Design review: a minibinder for a phytase-like domain

The target is the phytase-like domain-containing protein from Pseudomonas sp. SDI, or possibly one domain of it.

Target sequence: MGYHEGPALGRGGMSVVSESDSYRYNVFRADDPTQLVGRMEGDGFVRSPENKILYRVNREGFSTKLGKMVGFTRDAGRDGATIVDEHGKALFSVIRV

Starting minibinder, 87 residues: GALEREAEKVLQEANEFVPDDLVKEYYDKVDAAKRKSRRALLEAMLVMSEKIIRAMEANRSPEGYGKRMRTLRRLKEVRDELRRELA

Folding the sequences together gives this model.
């Protein structure tokens, strides 16, 4: 039995999710929640305030635009998620606008 | 298969050297094609390989020149393999 995919941030991996279910999110550093890193507009990317691609959002979490995983989604829900490294250390906080 | 995995790897590496609009186009097209069929995926990767090759050839930055040229050579090889597979 495959893993049941819970709420996903933006365009999740193999799930066919309605575009109306995509929320907008702000992405903050986990170690400095006043520091806005970027925004998610539901198109599968995290962009800086200057509108540059920082990360691709996939089913597992955030990767670079080269496809290298940066962090993994934990505690995903309607209001956001935490992005952690492979050891479980929080890297980013994702918070719904 | 092996061709799809190699093509995906090389195309993602090439994303380092092209404008963000092209990176977005690549992921949008490839992700959509994966949901359709293997042939659709190969066709999308061929189309994107040709666009990315042109963008990489237009990139004149001295930074990363060696890696860019090695990646470009591999991408042309992949494009040729995709052409043969789809012929």
């Amino acid at each position: 039995m495959g893993y049941h995919e819970g709420p996903a941030l933006g365009r999740g991996g193999m799930s066919v999710v309605s575009e109306s279910d995509s929320y907008r999110y702000n992405v903050f550093r986990a170690d400095d929640p006043t520091q806005l890193v970027g925004r998610m507009e539901g198109d599968g990317f995290v962009r800086s305030p200057e509108n540059k691609i920082l990360y691709r959002v996939n089913r597992e979490g955030f990767s670079t635009k080269l496809g290298k995983m940066v962090g993994f989604t934990r505690d995903a829900g309607r209001d956001g998620a935490t992005i952690v490294d492979e050891h479980g250390k929080a890297l980013f906080s994702v918070i719904r606008v | 298969g092996a061709l799809e995995r190699e093509a995906e790897k090389v195309l993602q590496e090439a994303n380092e050297f092209v404008p963000d609009d092209l990176v977005k186009e690549y992921y949008d097209k490839v992700d959509a094609a994966k949901r359709k069929s293997r042939r659709a995926l190969l066709e999308a990767m061929l189309v994107m390989s040709e666009k990315i090759i042109r963008a990489m050839e237009a990139n004149r930055s001295p930074e990363g020149y060696g890696k860019r040229m090695r990646t470009l050579r591999r991408l042309k090889e992949v494009r040729d393999e995709l052409r043969r597979e789809l012929a």

Every structure described here is a computed model, and whether a change helped, hurt or made no difference to binding was likewise judged by computation, not by experiment.

1. The first mutant carried two changes, E13L and Y27H. E13, on the binder's first helix, made only slight contact with the target's L66. Y27, on the second helix, lay against the target's F45, R56 and K65, and its side chain hydrogen-bonded to the backbone of K65. The mutant scored far below the starting design, which remained the working design. The model did not settle on a reliable placement, so no new contacts can be read. Histidine's smaller, more polar ring may have filled the site by F45 less well, but the two changes were not separated.

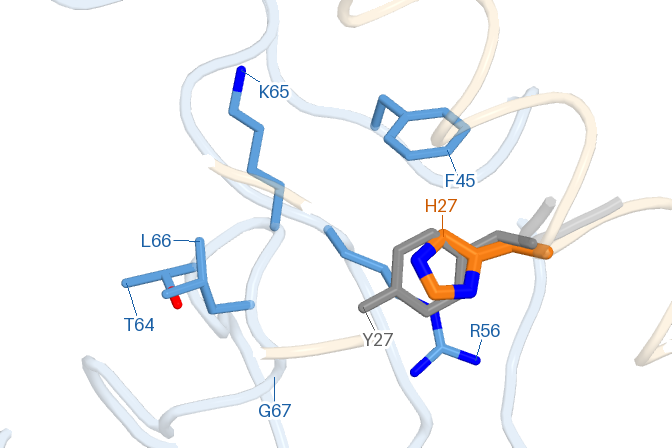
Y27H, with the new side chain in orange and the old one in gray, laid onto the earlier design's pose beside the target's F45, R56, T64, K65, L66 and G67 in blue. Dashes in these pictures mark polar contacts in a single prediction; the text counts only contacts that most of the models share.

2. The next mutant had a single change, L11→F, on the binder's first helix. L11 had no lasting contact with the target. In silico, the mutant underperformed the working design by a wide margin, and L11 was kept. The binder's position on the target became uncertain in the model. Since L11 was not touching the target to begin with, the contacts do not explain the size of the drop.

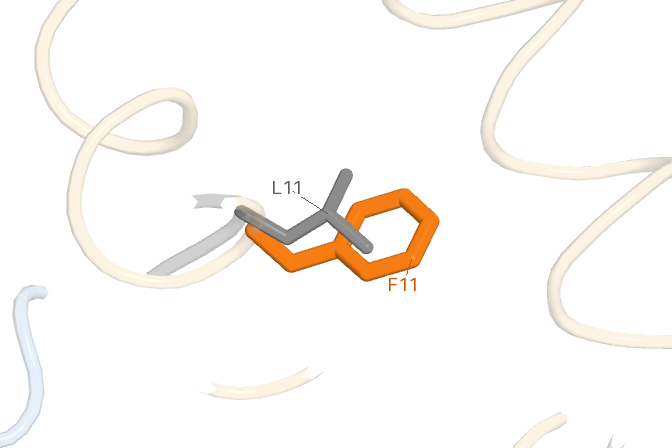
L11F on the binder's first helix, where no target residue is close enough to be drawn.

3. Y27→D replaced the same second-helix tyrosine that packed against the target's F45, R56 and K65 and hydrogen-bonded to the K65 backbone. This mutant, too, scored far below the working design, and Y27 stayed. No dependable new contacts could be assigned to D27. Aspartate is small and has no aromatic ring, so it probably could not replace the broad surface that tyrosine offered to F45.

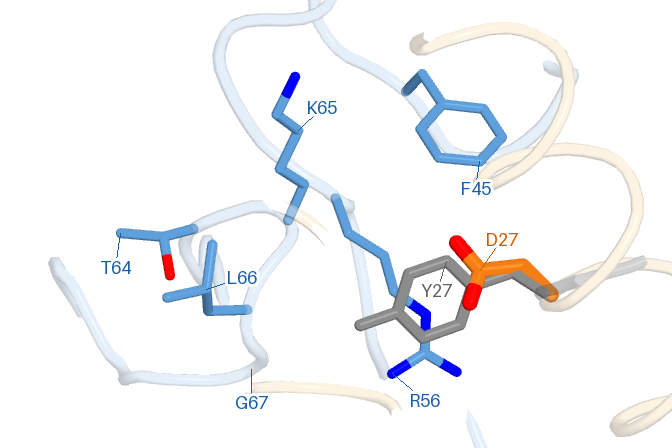
Y27D laid onto the earlier design's pose, with the target's F45, R56, T64, K65, L66 and G67.

4. Two changes were made together here, E13L and K24F. E13 again had only a light contact with the target's L66. K24, on the binder's second helix, packed on F45 and formed a salt bridge with D43, but it also sat near two target residues of its own charge, R11 and R47. The double mutant fell far below the working design, which was left unchanged. Its docking was too uncertain to show what F24 touched. Phenylalanine put an uncharged side chain among charged target residues, which may have counted against it, though E13L could have contributed as well.

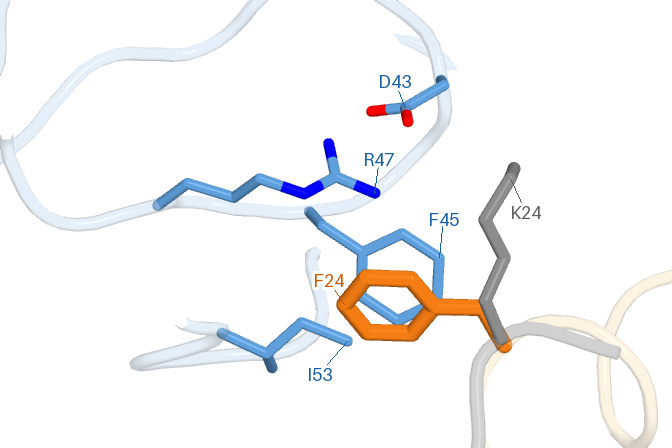
K24F laid onto the earlier design's pose, with the target's D43, F45, R47 and I53.

5. D20→Y changed a residue at the start of the binder's second helix. D20 hydrogen-bonded through its side chain to the backbone of the target's I53, packed on I53, and formed a salt bridge with K65. The mutant underperformed in silico, and by a large margin, so D20 was retained. The prediction gave no trustworthy position for Y20. Tyrosine has no negative charge to pair with K65, and that loss is a likely part of the reason.

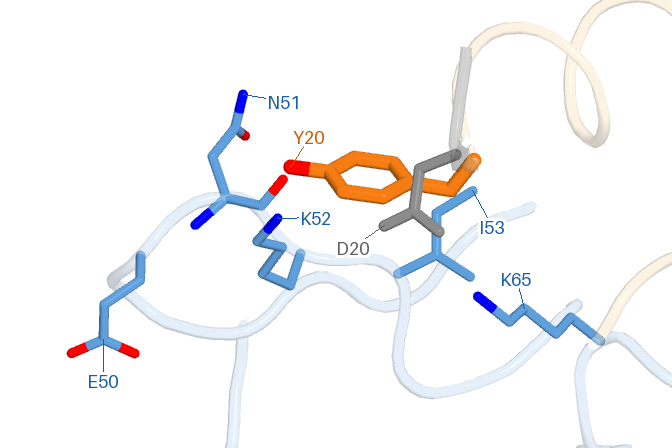
D20Y laid onto the earlier design's pose, with the target's E50, N51, K52, I53 and K65.

6. This mutant combined E16M with K24L. E16, on the first helix, made a marginal contact with the target's L66, while K24 packed on F45, paired with D43 and sat near the like-charged R11 and R47. The pair scored far below the working design, and neither change was carried forward. No contacts for M16 or L24 could be trusted. Leucine, like phenylalanine before it, removed the charge at position 24, but the result cannot be assigned to either change alone.

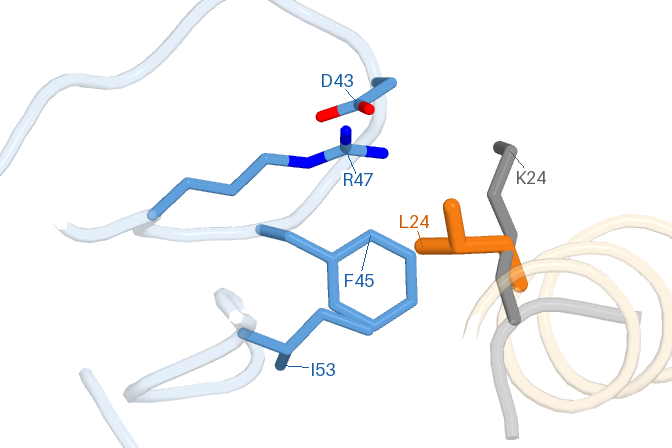
K24L on the binder's second helix, with the target's D43, F45, R47 and I53.

7. D28→M altered a second-helix residue whose one listed contact was a salt bridge with the target's R11. Again the mutant scored far below the working design, and D28 stayed in place. The model lost confidence in how the binder sat, leaving nothing firm to say about M28. Methionine is uncharged and cannot form a salt bridge with R11, which probably contributed.

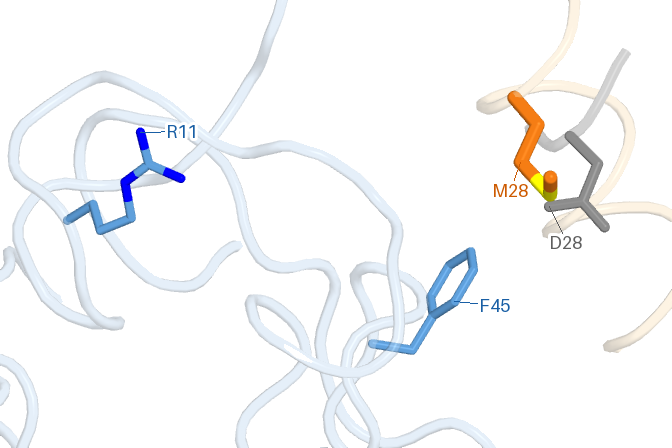
D28M on the binder's second helix, with the target's R11 and F45.

8. Q12→M changed a first-helix residue that packed on the target's L66. The working design outperformed this mutant by far, so glutamine was kept. M12 had no reliably predicted contacts. The old contact does not account for the result, because methionine is also able to pack against a leucine.

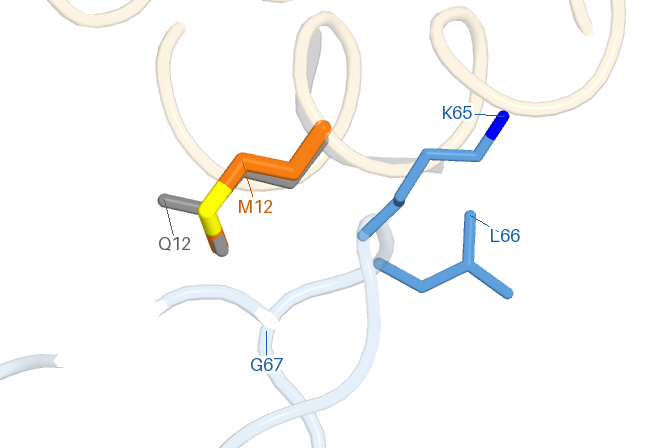
Q12M on the binder's first helix, with the target's K65, L66 and G67.

9. E16→D shortened an acidic side chain on the first helix while keeping its charge. E16 had touched the target's L66 only lightly. The mutant scored far above the working design and replaced it, so D16 was carried forward. D16 itself had no lasting contact with the target. Instead, the whole binder shifted: the side chain of Q12 gave up its packing on L66, hydrogen-bonded to the backbone of G67, and packed on G67 and K68. The gain therefore seems to have come through the new placement, although the contacts do not show why a shorter acid would cause it.

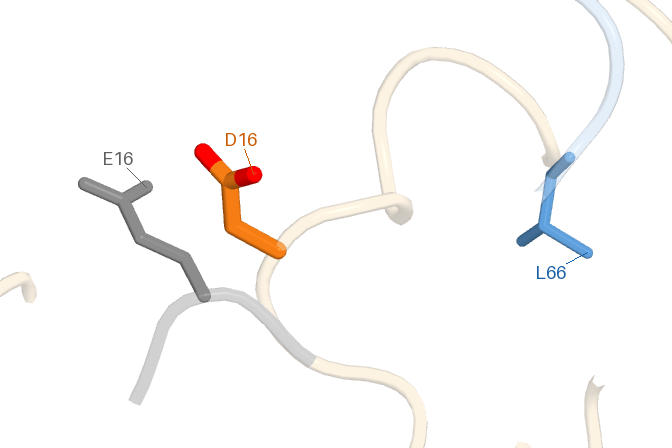
E16D on the binder's first helix, with the target's L66.

10. Q12→R was tried in the shifted pose, where Q12 hydrogen-bonded to the backbone of the target's G67 and packed on G67 and K68. The mutant scored far below the working design, and Q12 was kept. R12 could not be placed with confidence. Arginine brings a positive charge close to the target's K68, and repulsion between the two is a plausible cause.

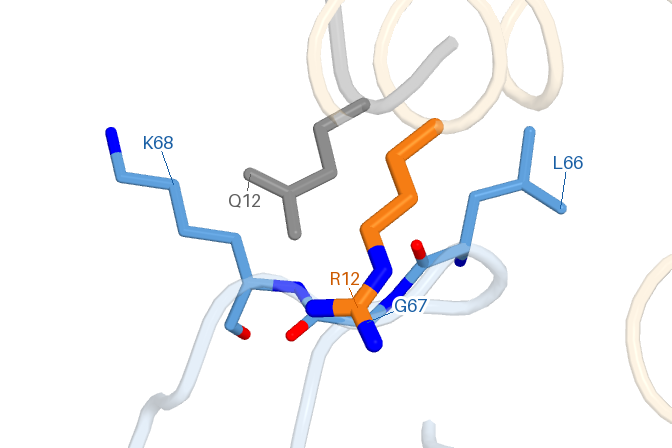
Q12R laid onto the earlier design's pose, with the target's L66, G67 and K68.

11. N15→L changed a first-helix residue that, in the working design, hydrogen-bonded through its side chain to the target's T64 and to the backbone of K65 and L66. In silico the mutant underperformed by a wide margin, and N15 was retained. This time the new contacts could be read. L15 only grazed K65 and L66, the binder shifted, D16 moved onto L66, and Q12 lost its contacts with G67 and K68. Leucine's side chain cannot form hydrogen bonds, so the loss of N15's bonds probably loosened this edge of the interface.

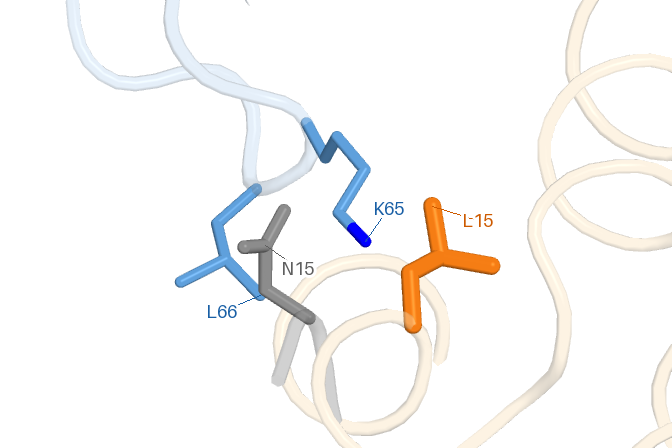
N15L, with the old binder laid onto the new pose, beside the target's K65 and L66.

12. Y27→V returned to the central position of the second helix. In the working design, Y27 packed on the target's F45, R56, K65 and L66, and its side chain hydrogen-bonded to the backbone of K65 and G67. The valine mutant scored far below that design, so tyrosine remained. The modelled pose was too unsure to give V27 any contacts. Valine is hydrophobic but small, and it has neither a ring nor a hydrogen-bonding group, so it probably left much of this site unfilled.

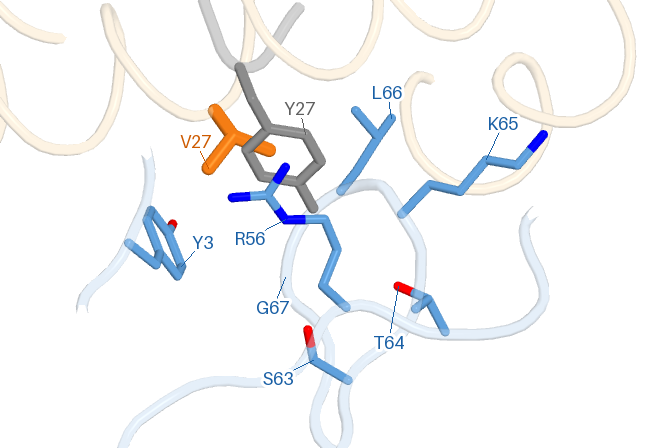
Y27V on the binder's second helix, with the target's Y3, R56, S63, T64, K65, L66 and G67.

13. K24→S was tested on the second helix, where K24 now packed on the target's F45 and lay near R47, which has the same charge. Although it took away that clash of charges, the mutant scored far below the working design, and K24 stayed. S24 had no contacts that could be relied on. Serine is much shorter than lysine, so it may simply have been too small to cover F45.

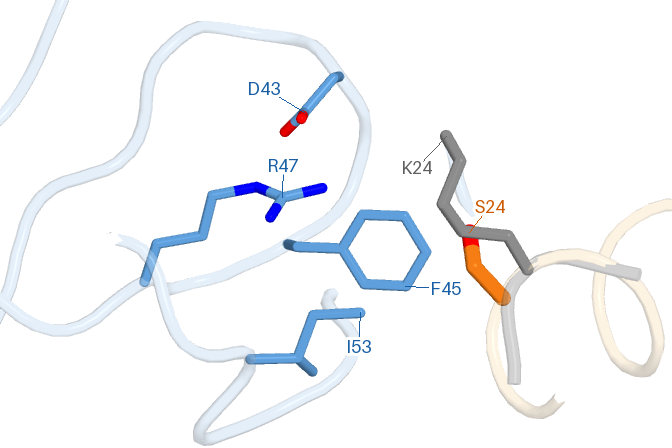
K24S on the binder's second helix, with the target's D43, F45, R47 and I53.

14. Q12→K placed a lysine where glutamine hydrogen-bonded to the backbone of the target's G67 and packed on G67 and K68. The mutant was far outperformed by the working design, which kept Q12. No clear position emerged for K12. As with arginine, the added positive charge near K68 offers a reasonable explanation.

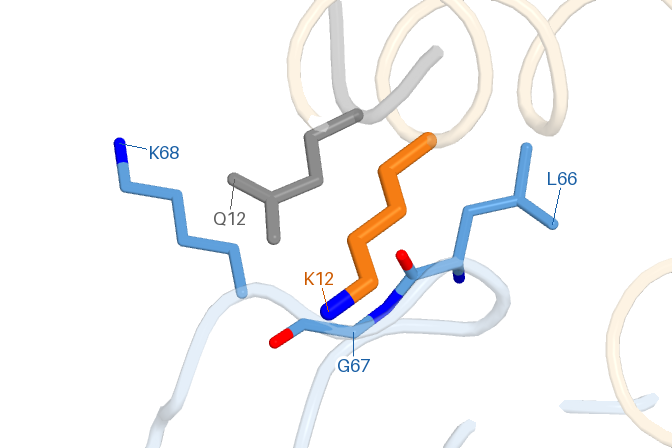
Q12K laid onto the earlier design's pose, with the target's L66, G67 and K68.

15. K24→E reversed the charge at the position where lysine packed on the target's F45 beside the like-charged R47. This mutant scored above the working design, a plain gain, and E24 was carried forward alongside D16. E24 still packed on F45 and now formed a salt bridge with R47, while Y27 lost its packing on L66. Trading repulsion for attraction at R47 is the likely source of the improvement.

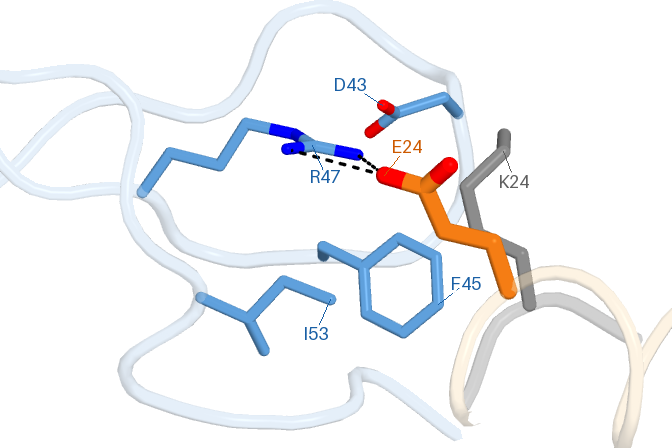
K24E on the binder's second helix, with the target's D43, F45, R47 and I53.

16. Two changes came together in this mutant, L11F and Y27W. L11 now lightly touched the target's L66. Y27 packed on F45, R56 and K65, with side-chain hydrogen bonds to the backbone of K65 and G67. The mutant outperformed the working design, again by a plain margin, and both changes were carried forward. F11 made the same slight contact with L66 that leucine had. W27 packed on F45, R56, L66 and G67 and kept the hydrogen bond to the K65 backbone, but not the one to G67. Tryptophan's larger aromatic surface may have helped, though the share owed to F11 is unknown.

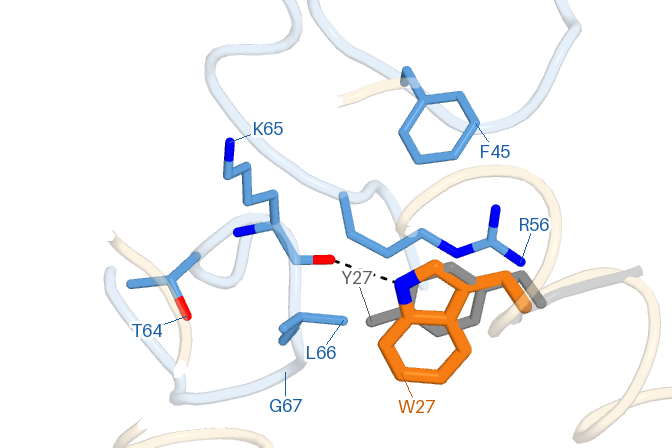
Y27W on the binder's second helix, with the target's F45, R56, T64, K65, L66 and G67.

17. D20→Q tested the acidic residue at the start of the second helix once more. D20 still hydrogen-bonded to the backbone of the target's I53, packed on I53 and formed a salt bridge with K65. The mutant scored far below the working design, so aspartate was kept. Q20 could not be given a dependable set of contacts. Glutamine is polar but neutral, which suggests that the negative charge facing K65 matters here.

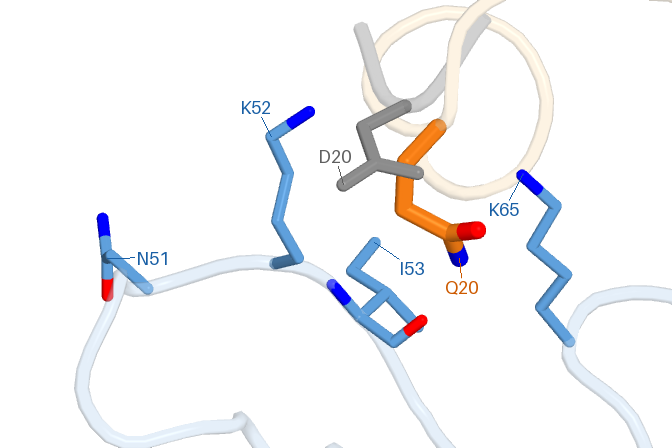
D20Q laid onto the earlier design's pose, with the target's N51, K52, I53 and K65.

18. This mutant joined N15L to W27Y. N15 hydrogen-bonded to the target's T64 and to the backbone of K65 and L66. W27 packed on F45, R56, L66 and G67 and hydrogen-bonded to the K65 backbone. The double mutant underperformed the working design by a large margin, and neither change was adopted. Its placement on the target was not reliable enough to list new contacts. Losing asparagine's hydrogen bonds is a likely factor, since tyrosine had served at position 27 in earlier working designs, but the pair was not tested apart.

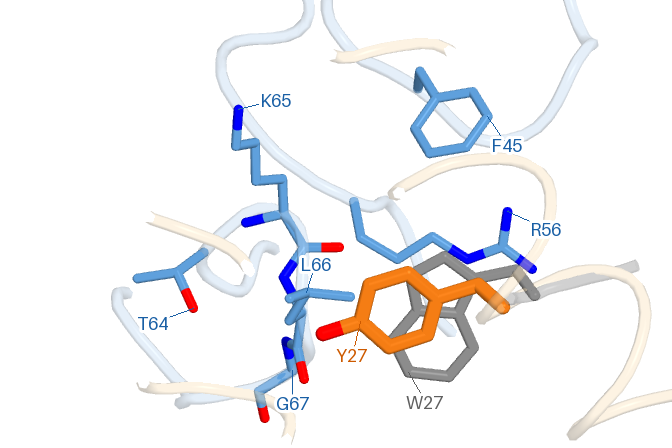
W27Y laid onto the earlier design's pose, with the target's F45, R56, T64, K65, L66 and G67.

The best design of the run was the mutant from paragraph 16. It carries L11F, E16D, K24E and Y27W, and it scored far above the starting design.

Final sequence: GALEREAEKVFQEANDFVPDDLVEEYWDKVDAAKRKSRRALLEAMLVMSEKIIRAMEANRSPEGYGKRMRTLRRLKEVRDELRRELA

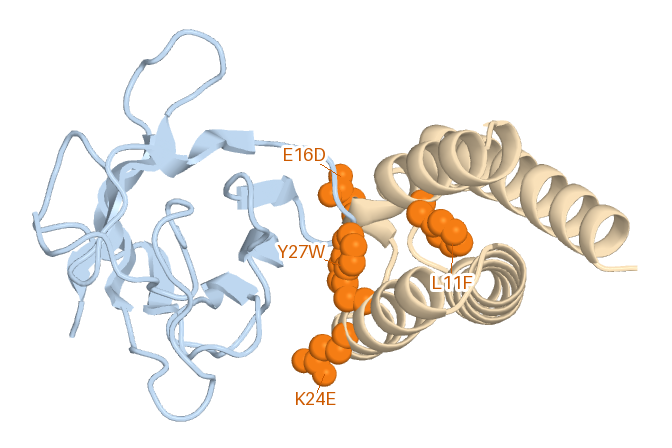
The whole final complex, with the target in pale blue, the binder in pale orange, and the side chains that differ from the start shown as orange spheres.

The predictions favor a binder that presents two neighbouring helices to the target's F45, R47 and R56 and to the loop running from K65 to K68. Position 27 is central. It wants a large aromatic side chain that can pack on F45 and R56 and also hydrogen-bond to the K65 backbone. Tyrosine and tryptophan both served in working designs, while aspartate and valine scored far lower, as did histidine when paired with E13L. Tryptophan's advantage is less certain, because it arrived with L11F.

Position 24 favors an acid that can pack on F45 and pair with R47. Glutamate scored above lysine, and serine fell far below it. Phenylalanine and leucine also failed to score well, though each was tested with a second change. Position 20 favors aspartate, which reaches both I53 and K65; neither tyrosine nor glutamine could stand in for it.

On the first helix, position 15 favors asparagine, whose side chain hydrogen-bonds to T64 and to the backbone of K65 and L66. Position 12 favors glutamine, which is polar and uncharged. Arginine and lysine are best avoided there, near K68, and methionine also scored far lower, for less obvious reasons. Position 16 favors aspartate over glutamate, apparently through the placement of the whole binder.

Some lessons are narrower. D28 was tested only in the starting design, where losing its charge was costly, and the final model lists no contact for it. D31, which forms a salt bridge with the target's R56, was never changed, so its importance is untested. Phenylalanine at position 11 scored poorly alone in the starting design but was part of a better mutant later, so a change can deserve a second look once the pose has shifted. E13L appeared only in mutants that scored far lower, always with another change, and cannot be judged alone.

In general, the predictions favor acids facing the target's arginines and K65, and a broad aromatic residue over F45. They disfavor added positive charge near K68, and greasy side chains where the binder needs to hydrogen-bond to the loop.